The target was the HTH araC/xylS-type domain-containing protein from Nitrospira sp. KM1.

Target sequence: MGIPFSQYLTSIRITKAKLLLTGEGLSVTDVATMLGFSDSFAFSHFFKRIEGCSPSAFKRRQTSRYDLNYKMMAL

Starting antibody Fv, numbered sequentially along each chain: VH: EVQLVESGGDLVKPGGSLKLSCAASGFPFSVYYMSWVRQTPDKRLEWVATIKHDGSSTYYPDTVKGRFTISRDNAKNTLYLQMSSLKSEDTAMYYCTRALYFGDSKWILFSYWGQGTSVTVSS VL: NIMMTQSPSSLAVSAGEKVTMNCKSSQSLLNSKIKKNLLAWYQQKPGQSPKLLIYWASSRRSGVPDRFTGSGSGTDFTLTISSVQTEDLAVYYCHQGLSISSSTFGGGTKLEIK

Here is the predicted structure of the unmutated complex.
Amino acid sequence: MGIPFSQYLTSIRITKAKLLLTGEGLSVTDVATMLGFSDSFAFSHFFKRIEGCSPSAFKRRQTSRYDLNYKMMAL
Amino acid sequence: EVQLVESGGDLVKPGGSLKLSCAASGFPFSVYYMSWVRQTPDKRLEWVATIKHDGSSTYYPDTVKGRFTISRDNAKNTLYLQMSSLKSEDTAMYYCTRALYFGDSKWILFSYWGQGTSVTVSS
Amino acid sequence: NIMMTQSPSSLAVSAGEKVTMNCKSSQSLLNSKIKKNLLAWYQQKPGQSPKLLIYWASSRRSGVPDRFTGSGSGTDFTLTISSVQTEDLAVYYCHQGLSISSSTFGGGTKLEIK
Repeated sequence: MGIPFSQYLTSIRITKAKLLLTGEGLSVTDVATMLGFSDSFAFSHFFKRIEGCSPSAFKRRQTSRYDLNYKMMAL
Repeated sequence: EVQLVESGGDLVKPGGSLKLSCAASGFPFSVYYMSWVRQTPDKRLEWVATIKHDGSSTYYPDTVKGRFTISRDNAKNTLYLQMSSLKSEDTAMYYCTRALYFGDSKWILFSYWGQGTSVTVSS
Repeated sequence: NIMMTQSPSSLAVSAGEKVTMNCKSSQSLLNSKIKKNLLAWYQQKPGQSPKLLIYWASSRRSGVPDRFTGSGSGTDFTLTISSVQTEDLAVYYCHQGLSISSSTFGGGTKLEIK
């Protein structure tokens, strides 16, 4: 692998979050649950740290654009 | 936006074969599990096949196992259903569906449905 | 196999009325790890394909009007439309997806508007 395993896992989690929020139209709270966060605050903090905006803001403004390099991810 | 367009439905005789296609667009096809769900003339819905995003695993109910084969071509964004040994009970509208599977939650749902293609098995 | 039973099979109401329809499963749909019931509701309007309305028994998908409320737990589930609109004419299906190899639908409830 070309990156640390923890960074790899983080990139998978953020990618799944984006697809569930915009591609499937699921609530922020339910996406947090699906991804194994203890609550939506923990998920929002994680998401904002990586993406620079809250999950709610991301969901509202995104025209969905998918990255085809997500080979290990499945929905 | 998201589109699933089925084709290949036809009138066939019992014992015959038919291959359905589903053209997908507007979403990252290769990251989604895909399914076929059929609707019989009495309007009941029945799941008939699911395929993993990379094509490595397939799943069927006992009613079609051994007769139907789901497959996908991720380079063409196309899902297929090969049907053989067709019976009158296979008469239905066949829907291509985008499936959502959460391994930890062990849950599947059909988040998007195509328009369907009609299969009639009759003498 | 998990049996899914819906009732009533059909009903007719006037616009603005409240509607309740029921779905019963032969086994609990509660996932104890996530504390969610693995039950979905689909709407099929005349001449259209089914559309996902509600997941996890009570979560509305984006774009689904507030008048649709899913409730229930375990084996007994309810879909309520608080003030029926003419565009709600449809057949409503409940669905369990407990595992990738097990997926069954109820027989449907047909809603008609007088």

Every structure and binding outcome described here was predicted computationally, not measured.

## Candidate 1

VH L100V+F102P with VL S62D increased predicted affinity and became the working design. In CDR-H3, the smaller VH Val100 kept contact with target Glu24 but gave up Leu20 and Leu75, while VH Pro102 kept target Met34 but lost Leu20. In CDR-L2, VL Asp62 replaced the serine's hydrogen bond to target Lys59 with a salt bridge. This charge pair may have offset the lost packing, although the edits were tested together.

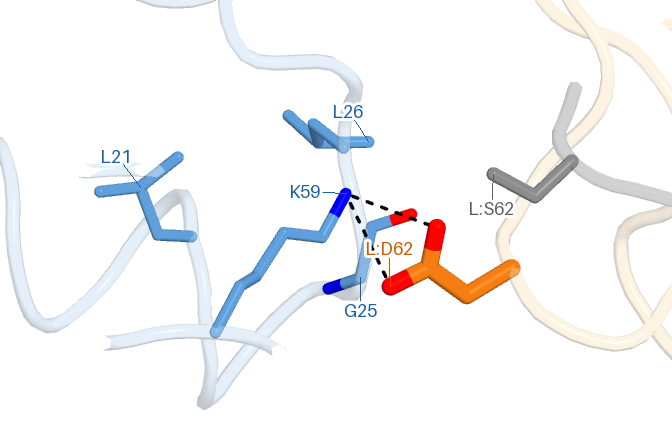
VL S62D near target Gly25 and Lys59, with the old side chain in gray, the new one in orange and target residues in blue. These views use one predicted model apiece and draw its polar contacts as dashes; only those that persist from model to model count as bonds in the text.

## Candidate 2

VH V100L with VL S59R+D62S ranked lower than the working design and was dropped. VH Leu100 reached target Leu20 and Met34, and VL Arg59 bonded to target Ser27 and paired with Asp30. However, VL Ser62 lost the salt bridge to target Lys59 and only grazed Gly25. The pose also shifted, and VL Tyr55 lost its hydrogen bond to the target Ser27 backbone.

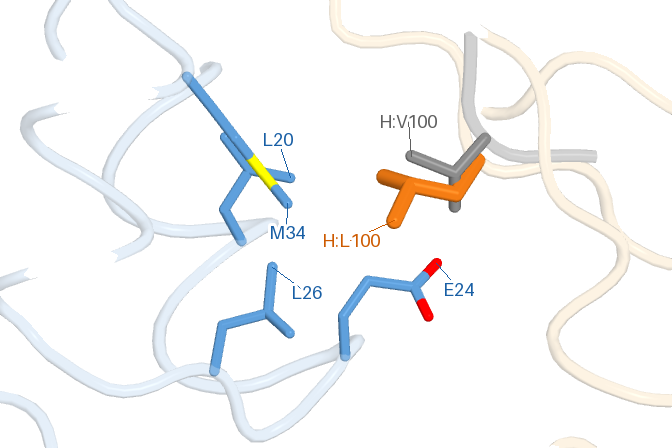
VH V100L beside target Leu20, Glu24 and Met34.

## Candidate 3

VL D62S alone was expected to reduce affinity, so Asp62 stayed. Serine still lay against target Gly25 and kept the backbone hydrogen bond to it, but could not form the salt bridge to target Lys59. The aspartate's advantage therefore probably came from its charge.

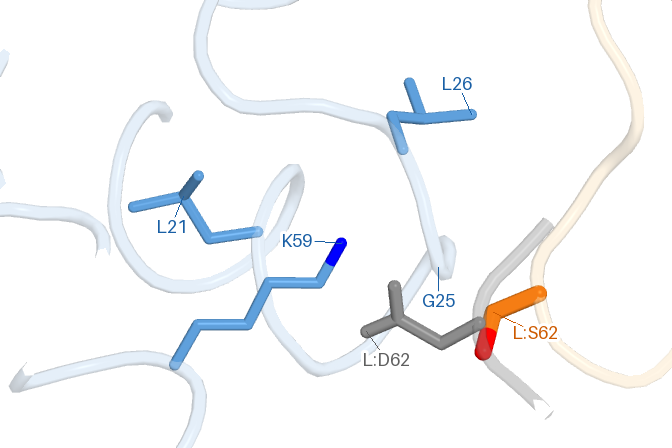
VL D62S beside target Gly25 and Lys59.

## Candidate 4

Predicted affinity decreased sharply with VH W107I+S111K and VL R61K, which were discarded. No reliable complex emerged. In the working design, VH Trp107 covered target Met34, while VH Ser111 and VL Arg61 both bonded to target Glu24. Losing the indole surface or crowding lysines around that glutamate could have been responsible.

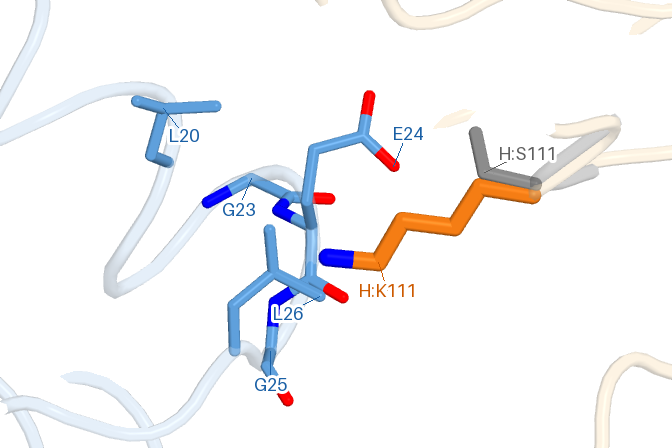
VH S111K laid onto the earlier design's pose, near target Gly23, Glu24 and Gly25.

## Candidate 5

VL S59L ranked far lower and was not kept. The serine had donated a hydrogen bond to target Asp30, and the variant could not be placed with confidence. Leucine cannot make that bond and would put a bulky nonpolar group beside a carboxylate, a likely source of the penalty.

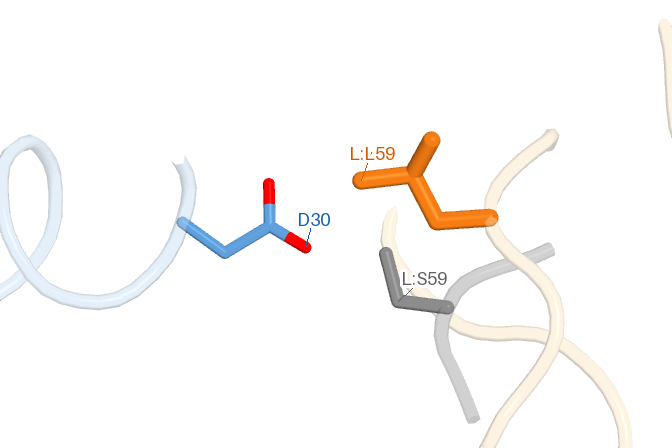
VL S59L beside target Asp30.

## Candidate 6

VH R98Q was expected to reduce affinity greatly, leaving the working design unchanged. VH Arg98 had formed a salt bridge with target Glu24 and a hydrogen bond to the Gly23 backbone. With neutral glutamine the binding mode became uncertain, suggesting that a positive charge here helped anchor the antibody.

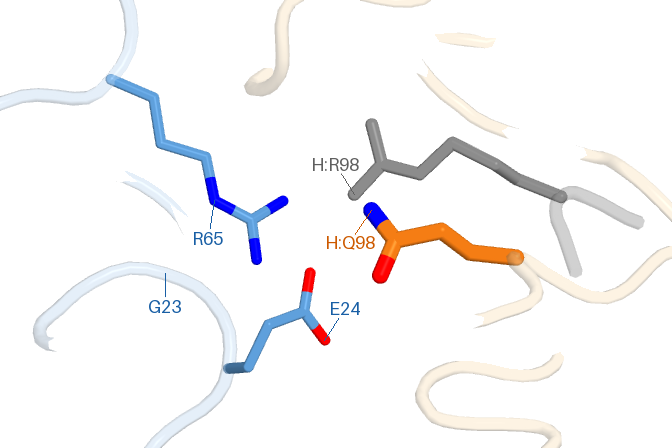
VH R98Q near target Gly23, Glu24 and Arg65.

## Candidate 7

VH R98K+P102L+S111T ranked higher and was carried forward. VH Lys98 retained the salt bridge to target Glu24, while the hydrogen bond to the target Gly23 backbone passed to VH Tyr112. VH Thr111 kept the hydrogen bond to target Glu24 and, with its extra methyl group, also rested against it. VH Leu102 contacted target Met34, as proline had. VL Arg61 lost its salt bridge to target Glu24 but gained contact with Gly25. This comparison could not separate the contributions of the edits.

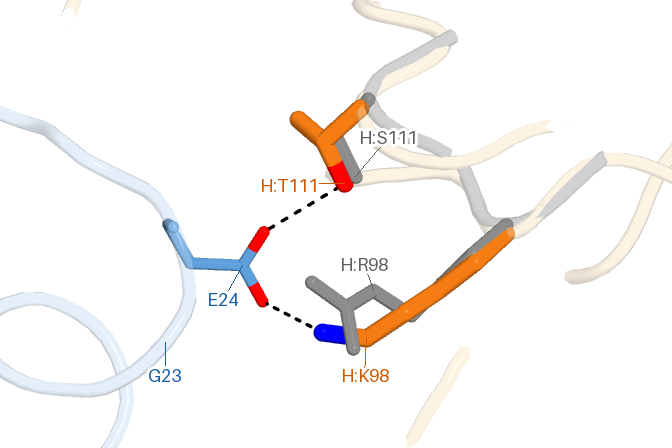
VH R98K+S111T near target Gly23 and Glu24, with the old binder laid onto the new pose.

## Candidate 8

With VH V100K+Y112A and VL D62Q, predicted affinity decreased steeply, and the edits were rejected. There was no dependable structure to inspect. The edits put a charge in place of the valine lying against target Glu24, removed the tyrosine bonded to target Gly23 and neutralized the partner of target Lys59. Any of these could have contributed.

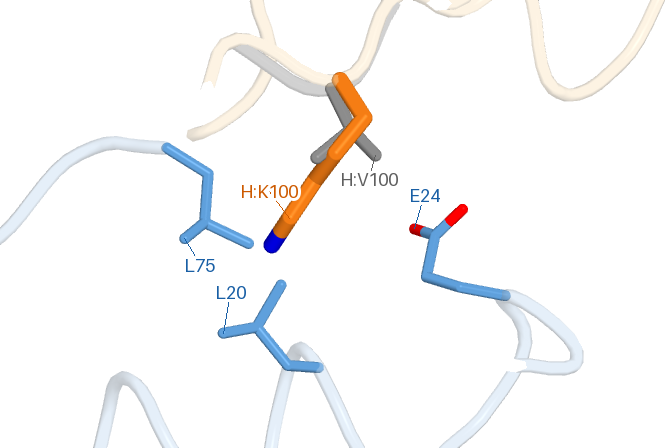
VH V100K laid onto the earlier design's pose, near target Leu20, Glu24 and Leu75.

## Candidate 9

VH F27Y with VL Y55R+D62G ranked much lower and was set aside. Its placement on the target was unresolved. VH Phe27 had made no steady contact, but the framework residue VL Tyr55 had lain against target Leu26 and hydrogen bonded to Asp30 and the Ser27 backbone. Arginine may have been a poor substitute for that ring and hydroxyl, and VL Gly62 could not pair with target Lys59.

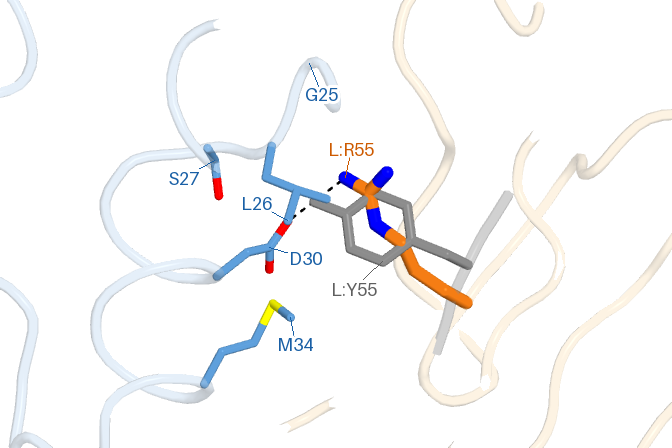
VL Y55R among target Leu26, Ser27, Asp30 and Met34.

## Candidate 10

A large decrease in predicted affinity followed VH K98G with VL I34D+R61Y, and the working design was retained. The prediction gave no trustworthy pose. The edits removed the lysine paired with target Glu24, placed an acid where isoleucine had met target Thr33, and replaced the arginine bonded to the target Glu24 backbone. The result was consistent with a need for positive charge at VH 98, without isolating it.

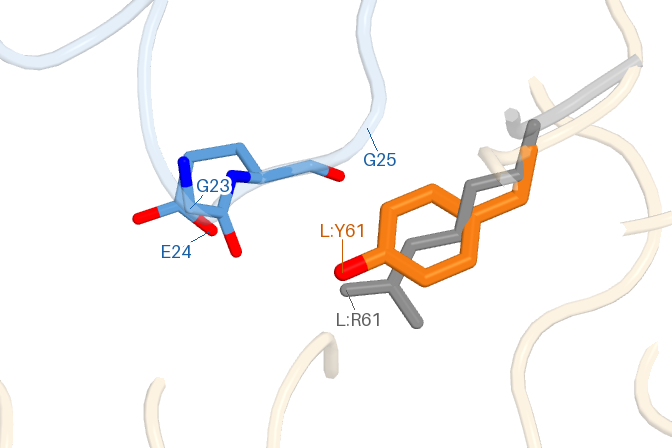
VL R61Y laid onto the earlier design's pose, near target Gly23, Glu24 and Gly25.

## Candidate 11

VH G26D was expected to enhance affinity and joined the working design. Neither glycine nor aspartate at this CDR-H1 position contacted the target steadily. Further along the loop, VH Val31 and Tyr32 settled against target Leu19, giving up their hydrogen bonds to target Leu75 and Glu24, respectively. The benefit may have come from repositioning the loop, since no direct contact explained it.

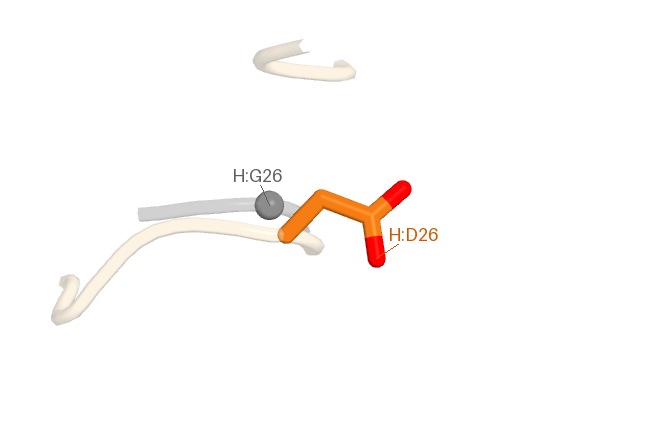
VH G26D, with no target residue close enough to be drawn.

## Candidate 12

VH L102I with VL I34H+D62Q ranked far below the working design and was discarded. VH Ile102 contacted target Leu20 and Met34, as leucine did by this stage, and VL His34 added a hydrogen bond to the target Thr33 backbone. VL Gln62, however, lost the salt bridge to target Lys59, and VH Tyr32 left target Leu19. These losses plausibly outweighed the new bond.

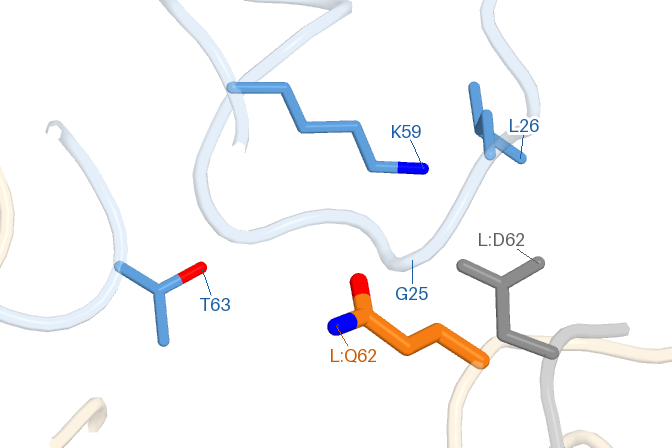
VL D62Q near target Gly25, Leu26 and Lys59.

## Candidate 13

The reversion VH K98R decreased predicted affinity, so lysine was kept. Arginine preserved the salt bridge to target Glu24 and took back the target Gly23 hydrogen bond from VH Tyr112. VL Arg61 regained its own salt bridge, but VH Val31 and Tyr32 both lost target Leu19. Lysine seemed to supply the charge while better accommodating the neighboring contacts.

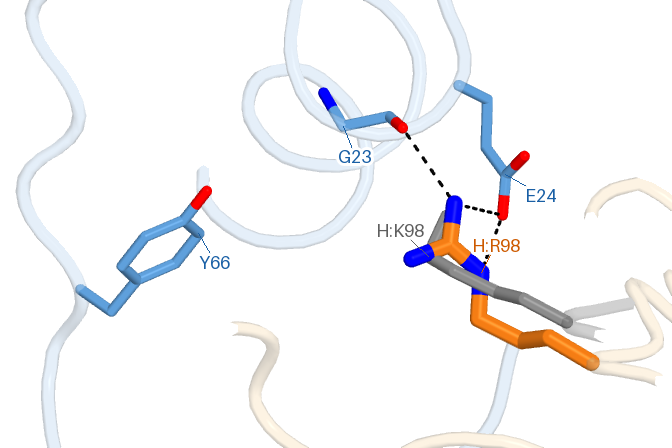
VH K98R near target Gly23, Glu24 and Tyr66.

## Candidate 14

VH D26W left predicted affinity essentially unchanged and was not adopted. Tryptophan reached target Tyr66, whereas aspartate had no steady partner, but the added contact brought no net benefit. The similar standing of such different residues suggested that negative charge was not essential here.

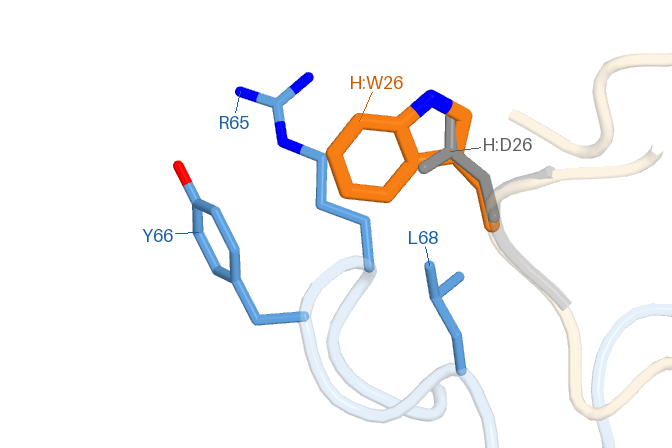
VH D26W near target Arg65, Tyr66 and Leu68.

## Candidate 15

VH L102F was expected to reduce affinity substantially and was rejected. Phenylalanine touched the same target residues as leucine, Leu20 and Met34. Elsewhere, VH Val31 and Tyr32 lost target Leu19, and VH Tyr112 no longer rested on target Gly23. The larger, rigid ring may have fitted this hydrophobic patch only at the expense of the surrounding packing.

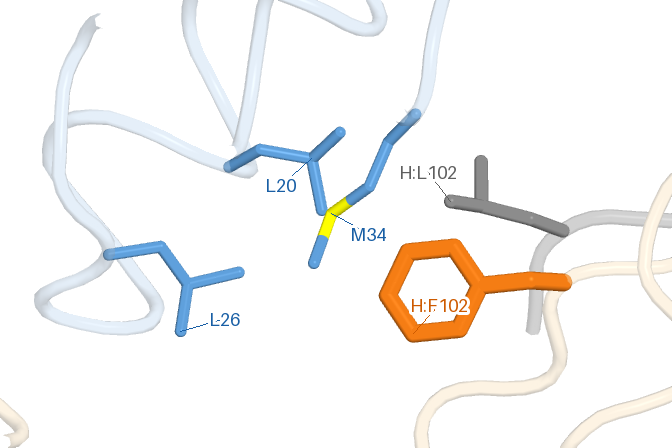
VH L102F beside target Leu20, Leu26 and Met34.

## Candidate 16

For VH Y101W with VL S59K+D62V, predicted affinity decreased markedly, and none of the edits was kept. VH Trp101 only brushed target Ala74 and Leu75, and VL Lys59 replaced a hydrogen bond to target Asp30 with a salt bridge. VL Val62 gained target Leu26 but lost the charge pair with target Lys59. VH Tyr32 also left target Leu19, and VL Ile34 left target Thr33. The new contacts apparently did not compensate.

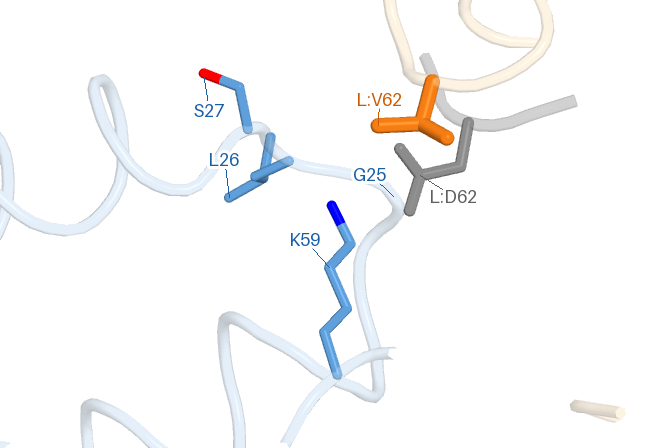
VL D62V near target Gly25, Leu26 and Lys59.

## Candidate 17

VH P28H+V31F with VL D62E ranked lower and was not carried forward. VH His28 gained target Leu68, and VH Phe31 kept target Leu19 while extending to Tyr70, Met73 and Ala74. VL Glu62 preserved the aspartate's interactions, including the salt bridge. Apart from VL Ile34 losing target Thr33, the contacts offered little explanation.

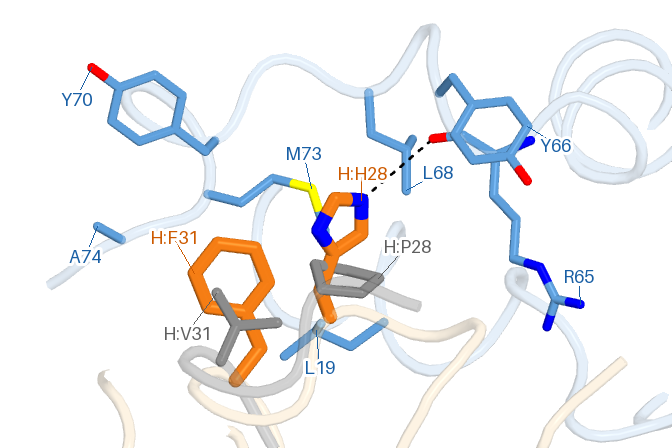
VH P28H+V31F near target Leu19, Leu68, Tyr70, Met73 and Ala74.

## Final design and target preferences

Candidate 11 was the best overall, carrying VH G26D+R98K+L100V+F102L+S111T and VL S62D. It ranked far higher than the starting design, and its interface was predicted with moderate confidence.

Final sequence: VH: EVQLVESGGDLVKPGGSLKLSCAASDFPFSVYYMSWVRQTPDKRLEWVATIKHDGSSTYYPDTVKGRFTISRDNAKNTLYLQMSSLKSEDTAMYYCTKAVYLGDSKWILFTYWGQGTSVTVSS VL: NIMMTQSPSSLAVSAGEKVTMNCKSSQSLLNSKIKKNLLAWYQQKPGQSPKLLIYWASSRRDGVPDRFTGSGSGTDFTLTISSVQTEDLAVYYCHQGLSISSSTFGGGTKLEIK

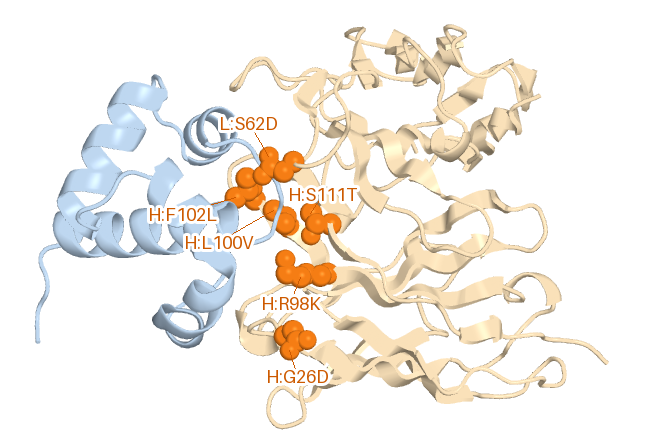
The final complex, with the target in pale blue, the binder in pale orange and side chains that differ from the start as orange spheres.

The predictions favored a binder that surrounded the target's Gly23 to Ser27 loop and complemented the nearby charges. Target Glu24 was best served by a positive residue at VH 98, lysine over arginine, accompanied by VH Val100 and Thr111, neither of which was tested alone. Target Lys59 called for an acid at VL 62, with aspartate the best supported. Target Asp30 accepted hydrogen bonds from VL Ser59 and Tyr55, while VL Tyr55, Arg61 and Asp62 and VH Tyr112 bonded to the loop's backbone.

On the adjoining helices, the favored arrangement placed leucine at VH 102 against target Leu20 and Met34, with VH Trp107 and VL Trp56 also covering that methionine. VL Ile34 met target Thr33, and VH Val31 and Tyr32 met target Leu19. At VH 26, aspartate was preferred to glycine, and tryptophan did about as well.

The predictions argued against neutralizing VH 98 or VL 62, placing leucine at VL 59 or restoring phenylalanine at VH 102. Candidates that added contacts toward the target's C-terminal end ranked no higher, so preserving the central charge pairs and packing appeared more useful than enlarging the interface.